A nanobody against a NifU N-terminal domain-containing protein

A surface that mixes oily side chains, charges and exposed backbone poses a chemical problem: a binder must cover the nonpolar parts without depriving polar groups of the partners that water supplied. Such a site, built from strands, helices and loops, was the subject here. The target was an NIF system FeS cluster assembly NifU N-terminal domain-containing protein, possibly just one domain of it, and the binder was a 121-residue nanobody.

Target sequence: MNDFAKLFEFEDLGQVLVMLDRGDDGPEVRLYFKPDGLGVCSVACSNFPGDEDEQWDHAEKGFATVDSQGVHSIVAKAMKVVPASLG

Starting nanobody: QVQLVESGGGLVQAGDSLRLSCAASGLTVGLNTMGWFRQAPGREREFVASIAWFGTTYYGTDSVKGRFAISRDNAKNTMYLQMNSLKPEDTAVYYCAAKTPGGRPSGYNYWGQGTQVTVSS

Predicted complex (target, then binder):
């Protein structure tokens, strides 16, 4: 099991990857998906307040809450917007 | 183009409540990290609150925790800051801000113009 990445597969949306990773502002929880016929898109990202230890604690706890239902909802909303932006 | 527009500021007395709104266009509130910051005269801008795309909320200091509440209405594409039990030290310009995915290093990418909150004793 990969403690810093979750891969979701949806019949209607394809593959979605959620990652806990280090960004320039500290840890981030990022959401990526690959629309049919297009490259990978970054759709959502969250940063966290506090010192470095607090930021990692928030990020790990936040990443742990990410599940299939929540991811599907976010990507479905993004698909309503993304075709125009990818265009 | 991205636009964030704050509203709901004003002059109030200590102990009062205010609700600030941040109406967004050109980005989706529910897909981004959204936050509130404030800046009092002669002070550096400070973090007040943020809400992650997965719904978890965060607060800057113990002095605002329990008195302020960040929320959002994804259908209206709007973020809110409920401020209760206001104190003169809460006097500041309040800014909403957003950090977009795949974005630039450091900090929030987009900022509103700010709304003044003044709390008299």
């Amino acid at each position: 099991m990969n403690d810093f990445a979750k891969l979701f597969e949806f019949e209607d949306l394809g593959q979605v990857l959620v990652m806990l990773d280090r960004g320039d502002d500290g840890p981030e929880v990022r959401l990526y998906f690959k629309p049919d016929g297009l490259g990978v898109c970054s759709v959502a990202c969250s940063n966290f307040p506090g010192d470095e230890d607090e930021q990692w604690d928030h990020a790990e706890k936040g990443f742990a809450t990410v599940d299939s239902q929540g991811v599907h909802s976010i990507v479905a909303k993004a698909m309503k917007v993304v075709p125009a932006s990818l265009g | 183009q991205v636009q964030l527009v704050e509203s709901g500021g004003g002059l109030v007395q200590a102990g009062d409540s205010l609700r600030l709104s941040c109406a967004a266009s050109g980005l989706t509130v529910g897909l981004n990290t959204m936050g509130w910051f404030r800046q009092a005269p002669g002070r550096e801008r400070e973090f007040v609150a943020s809400i992650a795309w997965f719904g978890t909320t965060y607060y800057g200091t113990d002095s605002v925790k329990g008195r302020f509440a960040i929320s959002r209405d994804n259908a209206k594409n709007t973020m809110y800051l409920q401020m209760n039990s206001l104190k003169p030290e809460d006097t500041a310009v309040y800014y909403c801000a957003a950090k977009t995915p795949g974005g630039r290093p450091s900090g929030y990418n987009y900022w509103g113009q700010g709304t003044q909150v003044t709390v008299s004793s």

All structures and binding effects described here were computed, and however reasonable they look, none was measured. Residues are numbered sequentially along each chain, not by an antibody convention, and CDR1, CDR2 and CDR3 are the nanobody's binding loops. Every mutation was made in the nanobody and compared with the parent sequence, meaning the best design up to that point.

Trial 1. W53I, in CDR2, was computed to be strongly unfavorable. The tryptophan had lain against target V18, V29, L31, A44, C45 and I74 and formed a hydrogen bond to the backbone of V29. With isoleucine, no reliable binding arrangement emerged. Isoleucine is hydrophobic too, but it has neither the broad ring nor the NH donor of tryptophan, so oiliness alone was probably insufficient here.

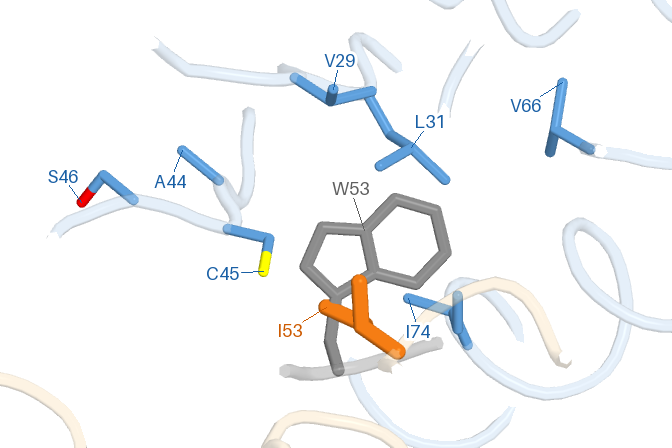
W53I near target V29, L31, A44, C45 and I74, with the old side chain gray, the new one orange and target residues blue. The close-ups each come from a single predicted structure, whose polar contacts are dashed; a bond that most other predictions lack is treated as absent in the text.

Trial 2. G102D, in CDR3, was computed to be favorable and was carried forward. The glycine had only grazed target R30 and S42, and the aspartate made no lasting contact, so direct interactions did not explain the gain. Aspartate allows fewer backbone conformations than glycine and may have steadied the loop.

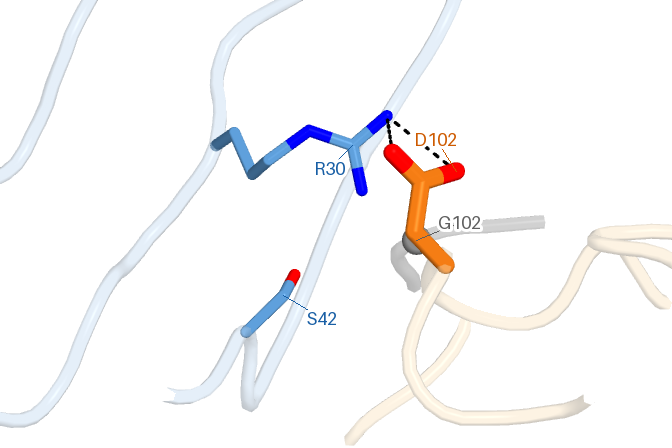
G102D with target R30 and S42.

Trial 3. Next door in CDR3, P101A was also computed to be favorable, and it joined the parent sequence. Like the proline, alanine rested on target strand residues V43 and A44, and its backbone now formed a hydrogen bond to target R30. That bond was not necessarily the cause. A small side chain without proline's ring may simply have let the loop settle more comfortably against the strand.

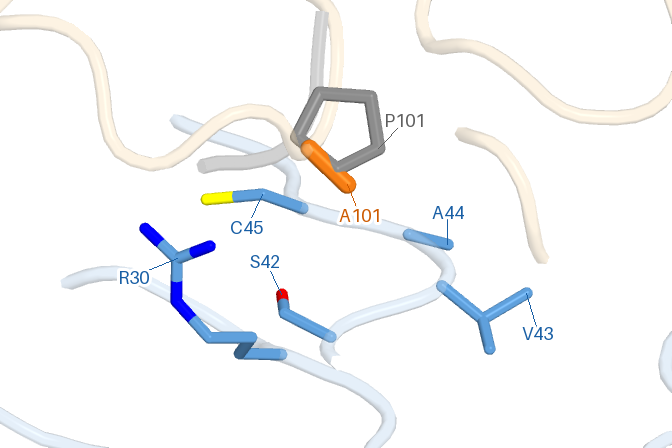
P101A beside target R30, S42, V43 and A44.

Trial 4. Together, G30S in CDR1 and T56V in CDR2 were computed to be favorable, and both were kept. Where glycine had brushed target I74, serine formed a hydrogen bond to K77 on the same helix. Valine sat against target T65, which threonine had scarcely reached. A hydroxyl suits a lysine partner, and valine offers a more nonpolar surface at nearly threonine's size, but the gain could not be assigned to either mutation.

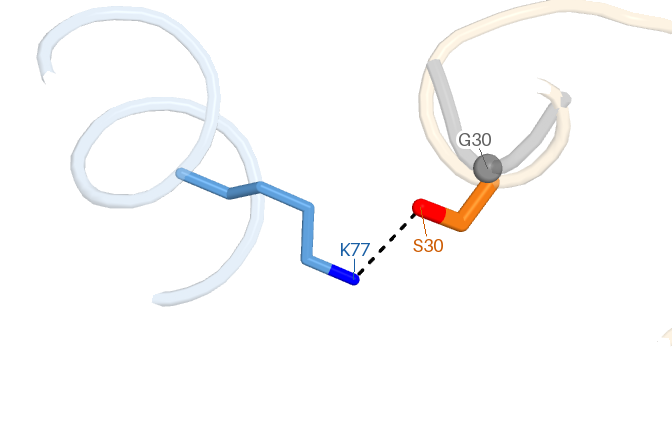
G30S with target K77.

Trial 5. A101M gave a strongly unfavorable computed result. Alanine had fitted against target S42, V43 and A44, with its backbone bonded to R30. Methionine instead touched target F33 and V43, and the nanobody shifted. Binder T33 lost its hydrogen bonds to target S46 and the C45 backbone, gaining one to the A44 backbone. The longer side chain apparently could not be accommodated without disturbing the fit along the strand.

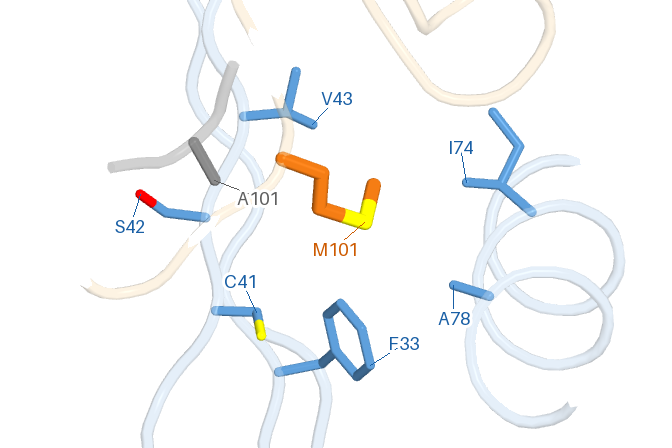
A101M near target F33, S42 and V43, with the old binder laid onto the new pose.

Trial 6. The pairing of G26V in CDR1 with Y58V in CDR2 was computed to be highly unfavorable. Binder G26 had made no persistent contact, whereas Y58 had leaned on target F48, P49 and H58. The double mutant could not be placed on the target with confidence. Loss of the aromatic ring was the more obvious suspect, although this trial could not separate the mutations.

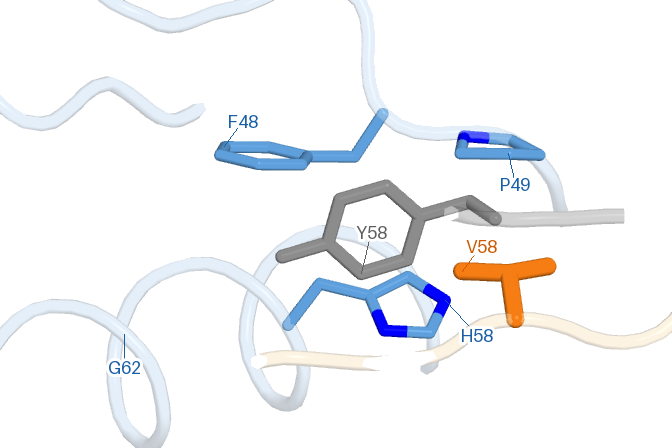
Y58V with target F48, P49, H58 and G62.

Trial 7. S30G with A101P, restoring both starting residues, was computed to be very unfavorable. Glycine gave up the hydrogen bond to target K77, while proline retained the backbone bond to R30 and the contacts with V43 and A44. Elsewhere, binder W53 gained contacts, but binder L31 came away from target K77, V56 from target T65, and K99 from target C45. Either mutation, or both, could have caused this rearrangement.

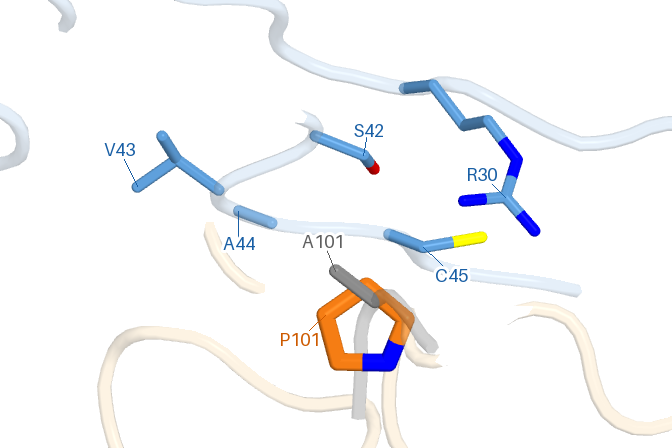
A101P alongside target R30, S42, V43 and A44.

Trial 8. The single reversion D102G was computed to be strongly unfavorable. Aspartate had only skimmed target G87, and glycine had no stable partner. The differences lay elsewhere: binder S30 lost its hydrogen bond to target K77, and binder T33 traded its bonds to S46 and the C45 backbone for one to the A44 backbone. As in trial 2, the aspartate seemed to act indirectly, perhaps through loop shape or charge.

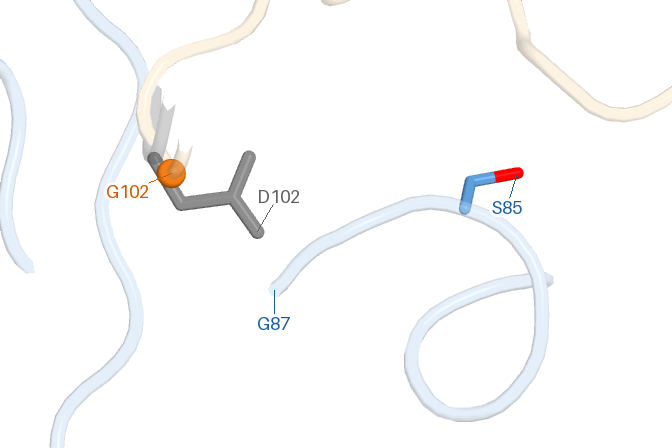
D102G with target S85 and G87.

Trial 9. For A52G, in CDR2, the computed effect was severely unfavorable. Alanine had made only marginal contact with target S46, yet the glycine variant had no dependable pose. That small contact hardly accounted for the result. Removing the methyl group may have loosened the loop that presents binder W53 and F54.

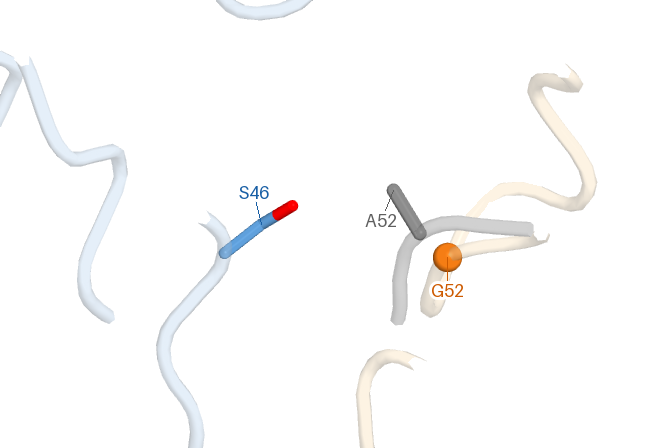
A52G near target S46, with the variant laid onto the earlier design's pose.

Trial 10. G26K was computed to be about neutral, and the parent sequence stayed as it was. Neither glycine nor lysine engaged the target steadily, so the added charge presumably faced solvent. This tolerance pointed further toward Y58V as the problem in trial 6, although branched valine need not behave like lysine.

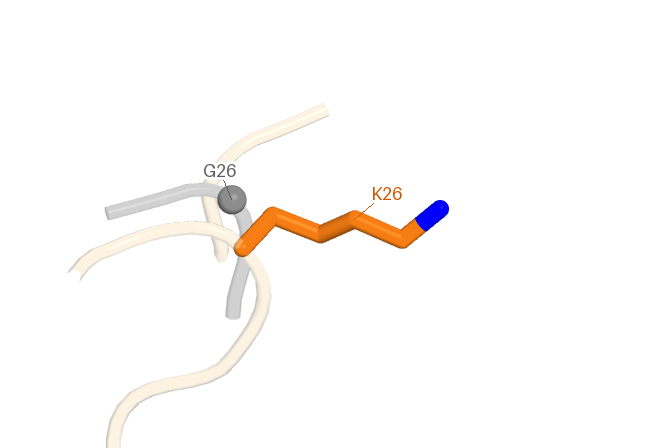
G26K, with no target residue close enough to be drawn.

Trial 11. Combining L31W in CDR1 with D102N in CDR3 was computed to be very unfavorable. The leucine had nestled against I74, K77 and A78 on a target helix, while the aspartate lay at the fringe near G87. No credible pose remained. Tryptophan may have been too bulky for the helix surface, or the charge at binder position 102 may have mattered; neither idea was tested alone.

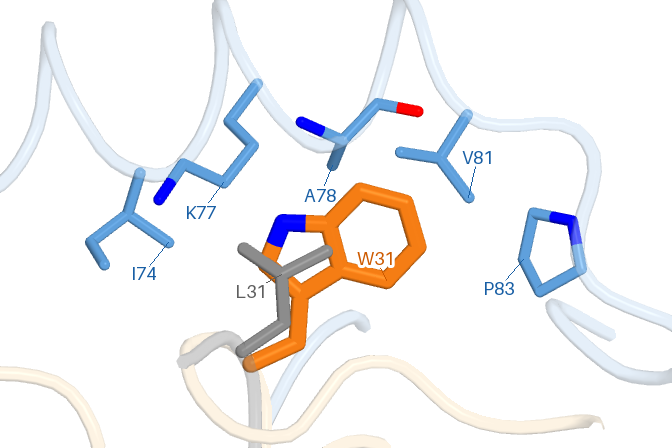
L31W near target I74, K77, A78 and V81, with the variant laid onto the earlier design's pose.

Trial 12. On its own, Y58T was computed to be strongly unfavorable. The tyrosine's contacts with target F48, P49 and H58 gave way to an uncertain placement of the whole nanobody. Threonine has a hydroxyl, but it is short and lacks a flat face, which was probably what these ring-shaped target side chains required.

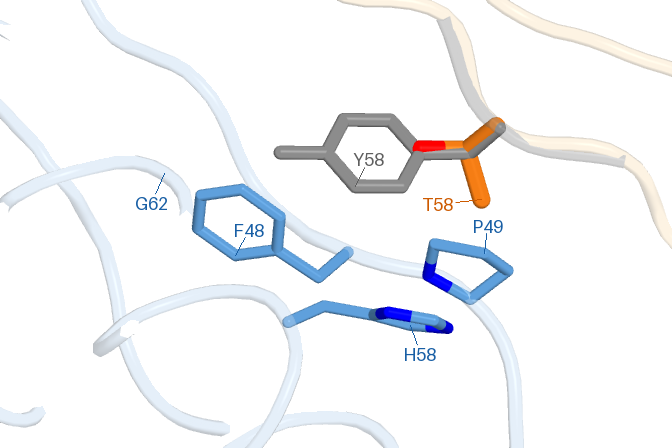
Y58T beside target F48, P49 and H58, with the variant laid onto the earlier design's pose.

Trial 13. In CDR3, K99S had a large unfavorable computed effect. Lysine had formed a salt bridge with target E28 while lying along C45, S46 and N47; serine only just reached S46. The backbone hydrogen bonds from binder T33 to target C45 and from binder A101 to target R30 also disappeared. Lysine likely contributed both its positive tip and its long hydrocarbon stem.

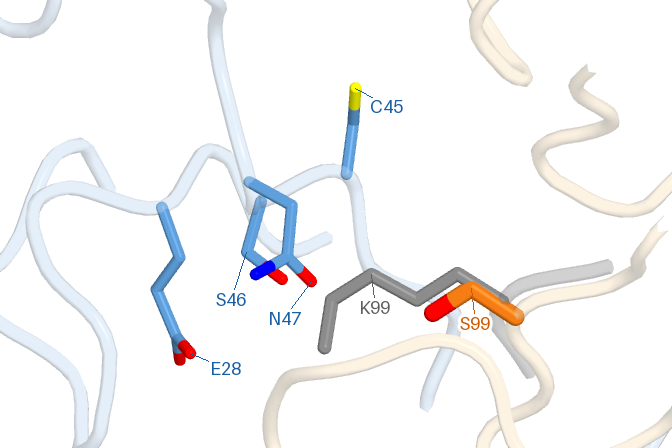
K99S with target E28, C45, S46 and N47.

Trial 14. A101P, this time alone, was computed to be strongly unfavorable. Proline preserved the contacts with target S42, V43 and A44 and even the backbone hydrogen bond to R30, so lost interactions did not explain the outcome. Its ring may have strained the loop. The result agreed with trial 3 and showed that proline could have accounted for trial 7 without any help from S30G.

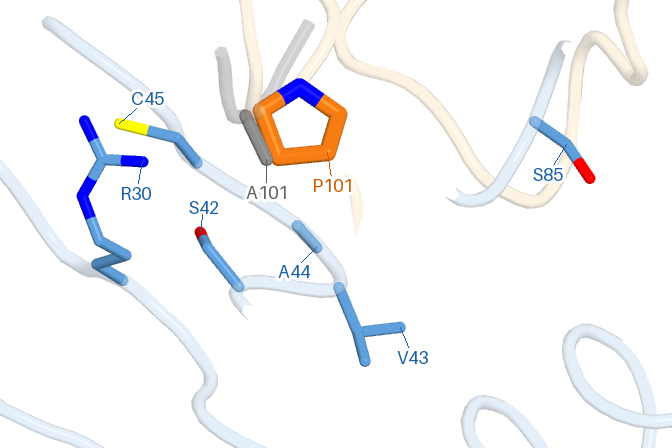
A101P with target R30, S42, V43, A44 and C45.

Trial 15. Y58Q was computed to be highly unfavorable. Glutamine reaches farther than valine or threonine, but with the tyrosine gone from target F48, P49 and H58, there was again no trustworthy pose. Length and hydrogen-bonding ability seemed poor substitutes for an aromatic ring.

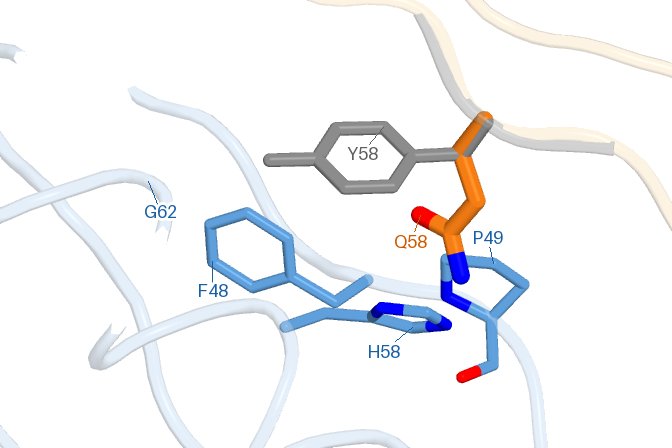
Y58Q near target F48, P49 and H58, with the variant laid onto the earlier design's pose.

Trial 16. T28W, in CDR1, was computed to be strongly unfavorable. Threonine had lightly touched target K77 and V81, and tryptophan made fuller contact with V81. Binder S106 also switched to using its backbone for the hydrogen bond to target D25. These modest changes did not explain so large a penalty, and they showed that added hydrophobic contact need not improve predicted binding.

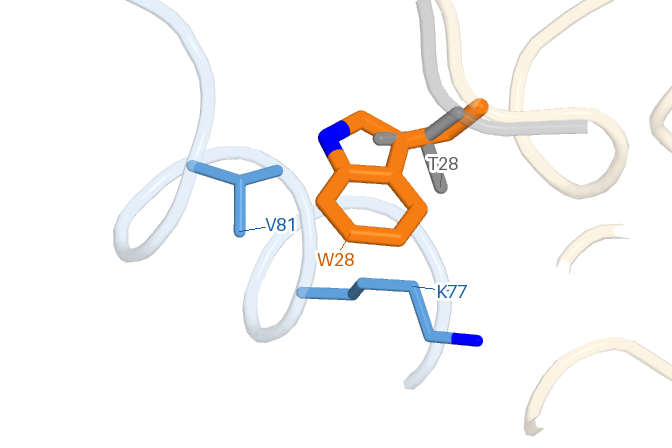
T28W with target K77 and V81.

The best design overall was the parent sequence established in trial 4, carrying G30S, T56V, P101A and G102D. It was computed to be far more favorable than the starting nanobody, and its interface was predicted with confidence.

Final nanobody: QVQLVESGGGLVQAGDSLRLSCAASGLTVSLNTMGWFRQAPGREREFVASIAWFGVTYYGTDSVKGRFAISRDNAKNTMYLQMNSLKPEDTAVYYCAAKTADGRPSGYNYWGQGTQVTVSS

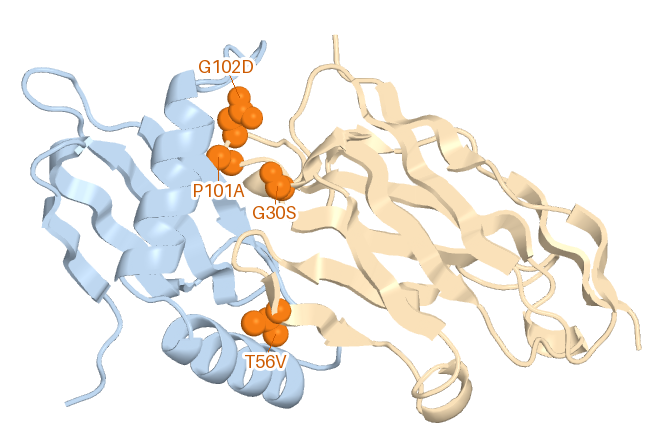
The final complex, with the target pale blue, the binder pale orange and side chains that differ from the start shown as orange spheres.

For this target, the predictions favored aromatic side chains in CDR2: W53 against the hydrophobic strand residues, with a hydrogen bond to the V29 backbone, and Y58 against target F48, P49 and H58. In CDR3 they favored a long, positive K99 reaching target E28 and a small A101 against target S42 to A44. Binder A52 and D102 were preferred to glycine despite scant contact, perhaps because they supported their loops.

Binder S30 near target K77 and V56 near target T65 were favored as a pair. The modelled interface also relied on positions never mutated alone: binder L31 on the helix bearing I74, T33 bonded to target C45 and S46, F54 among target V29, F48, G62 and V66, framework F47 on target P49, and S106 bonded to target D25. Binder position 26 tolerated lysine without benefit. The predictions argued against removing the rings at binder positions 53 and 58, shortening K99 to serine, placing methionine or proline at 101, introducing glycine at 52 or 102, and putting tryptophan at 28.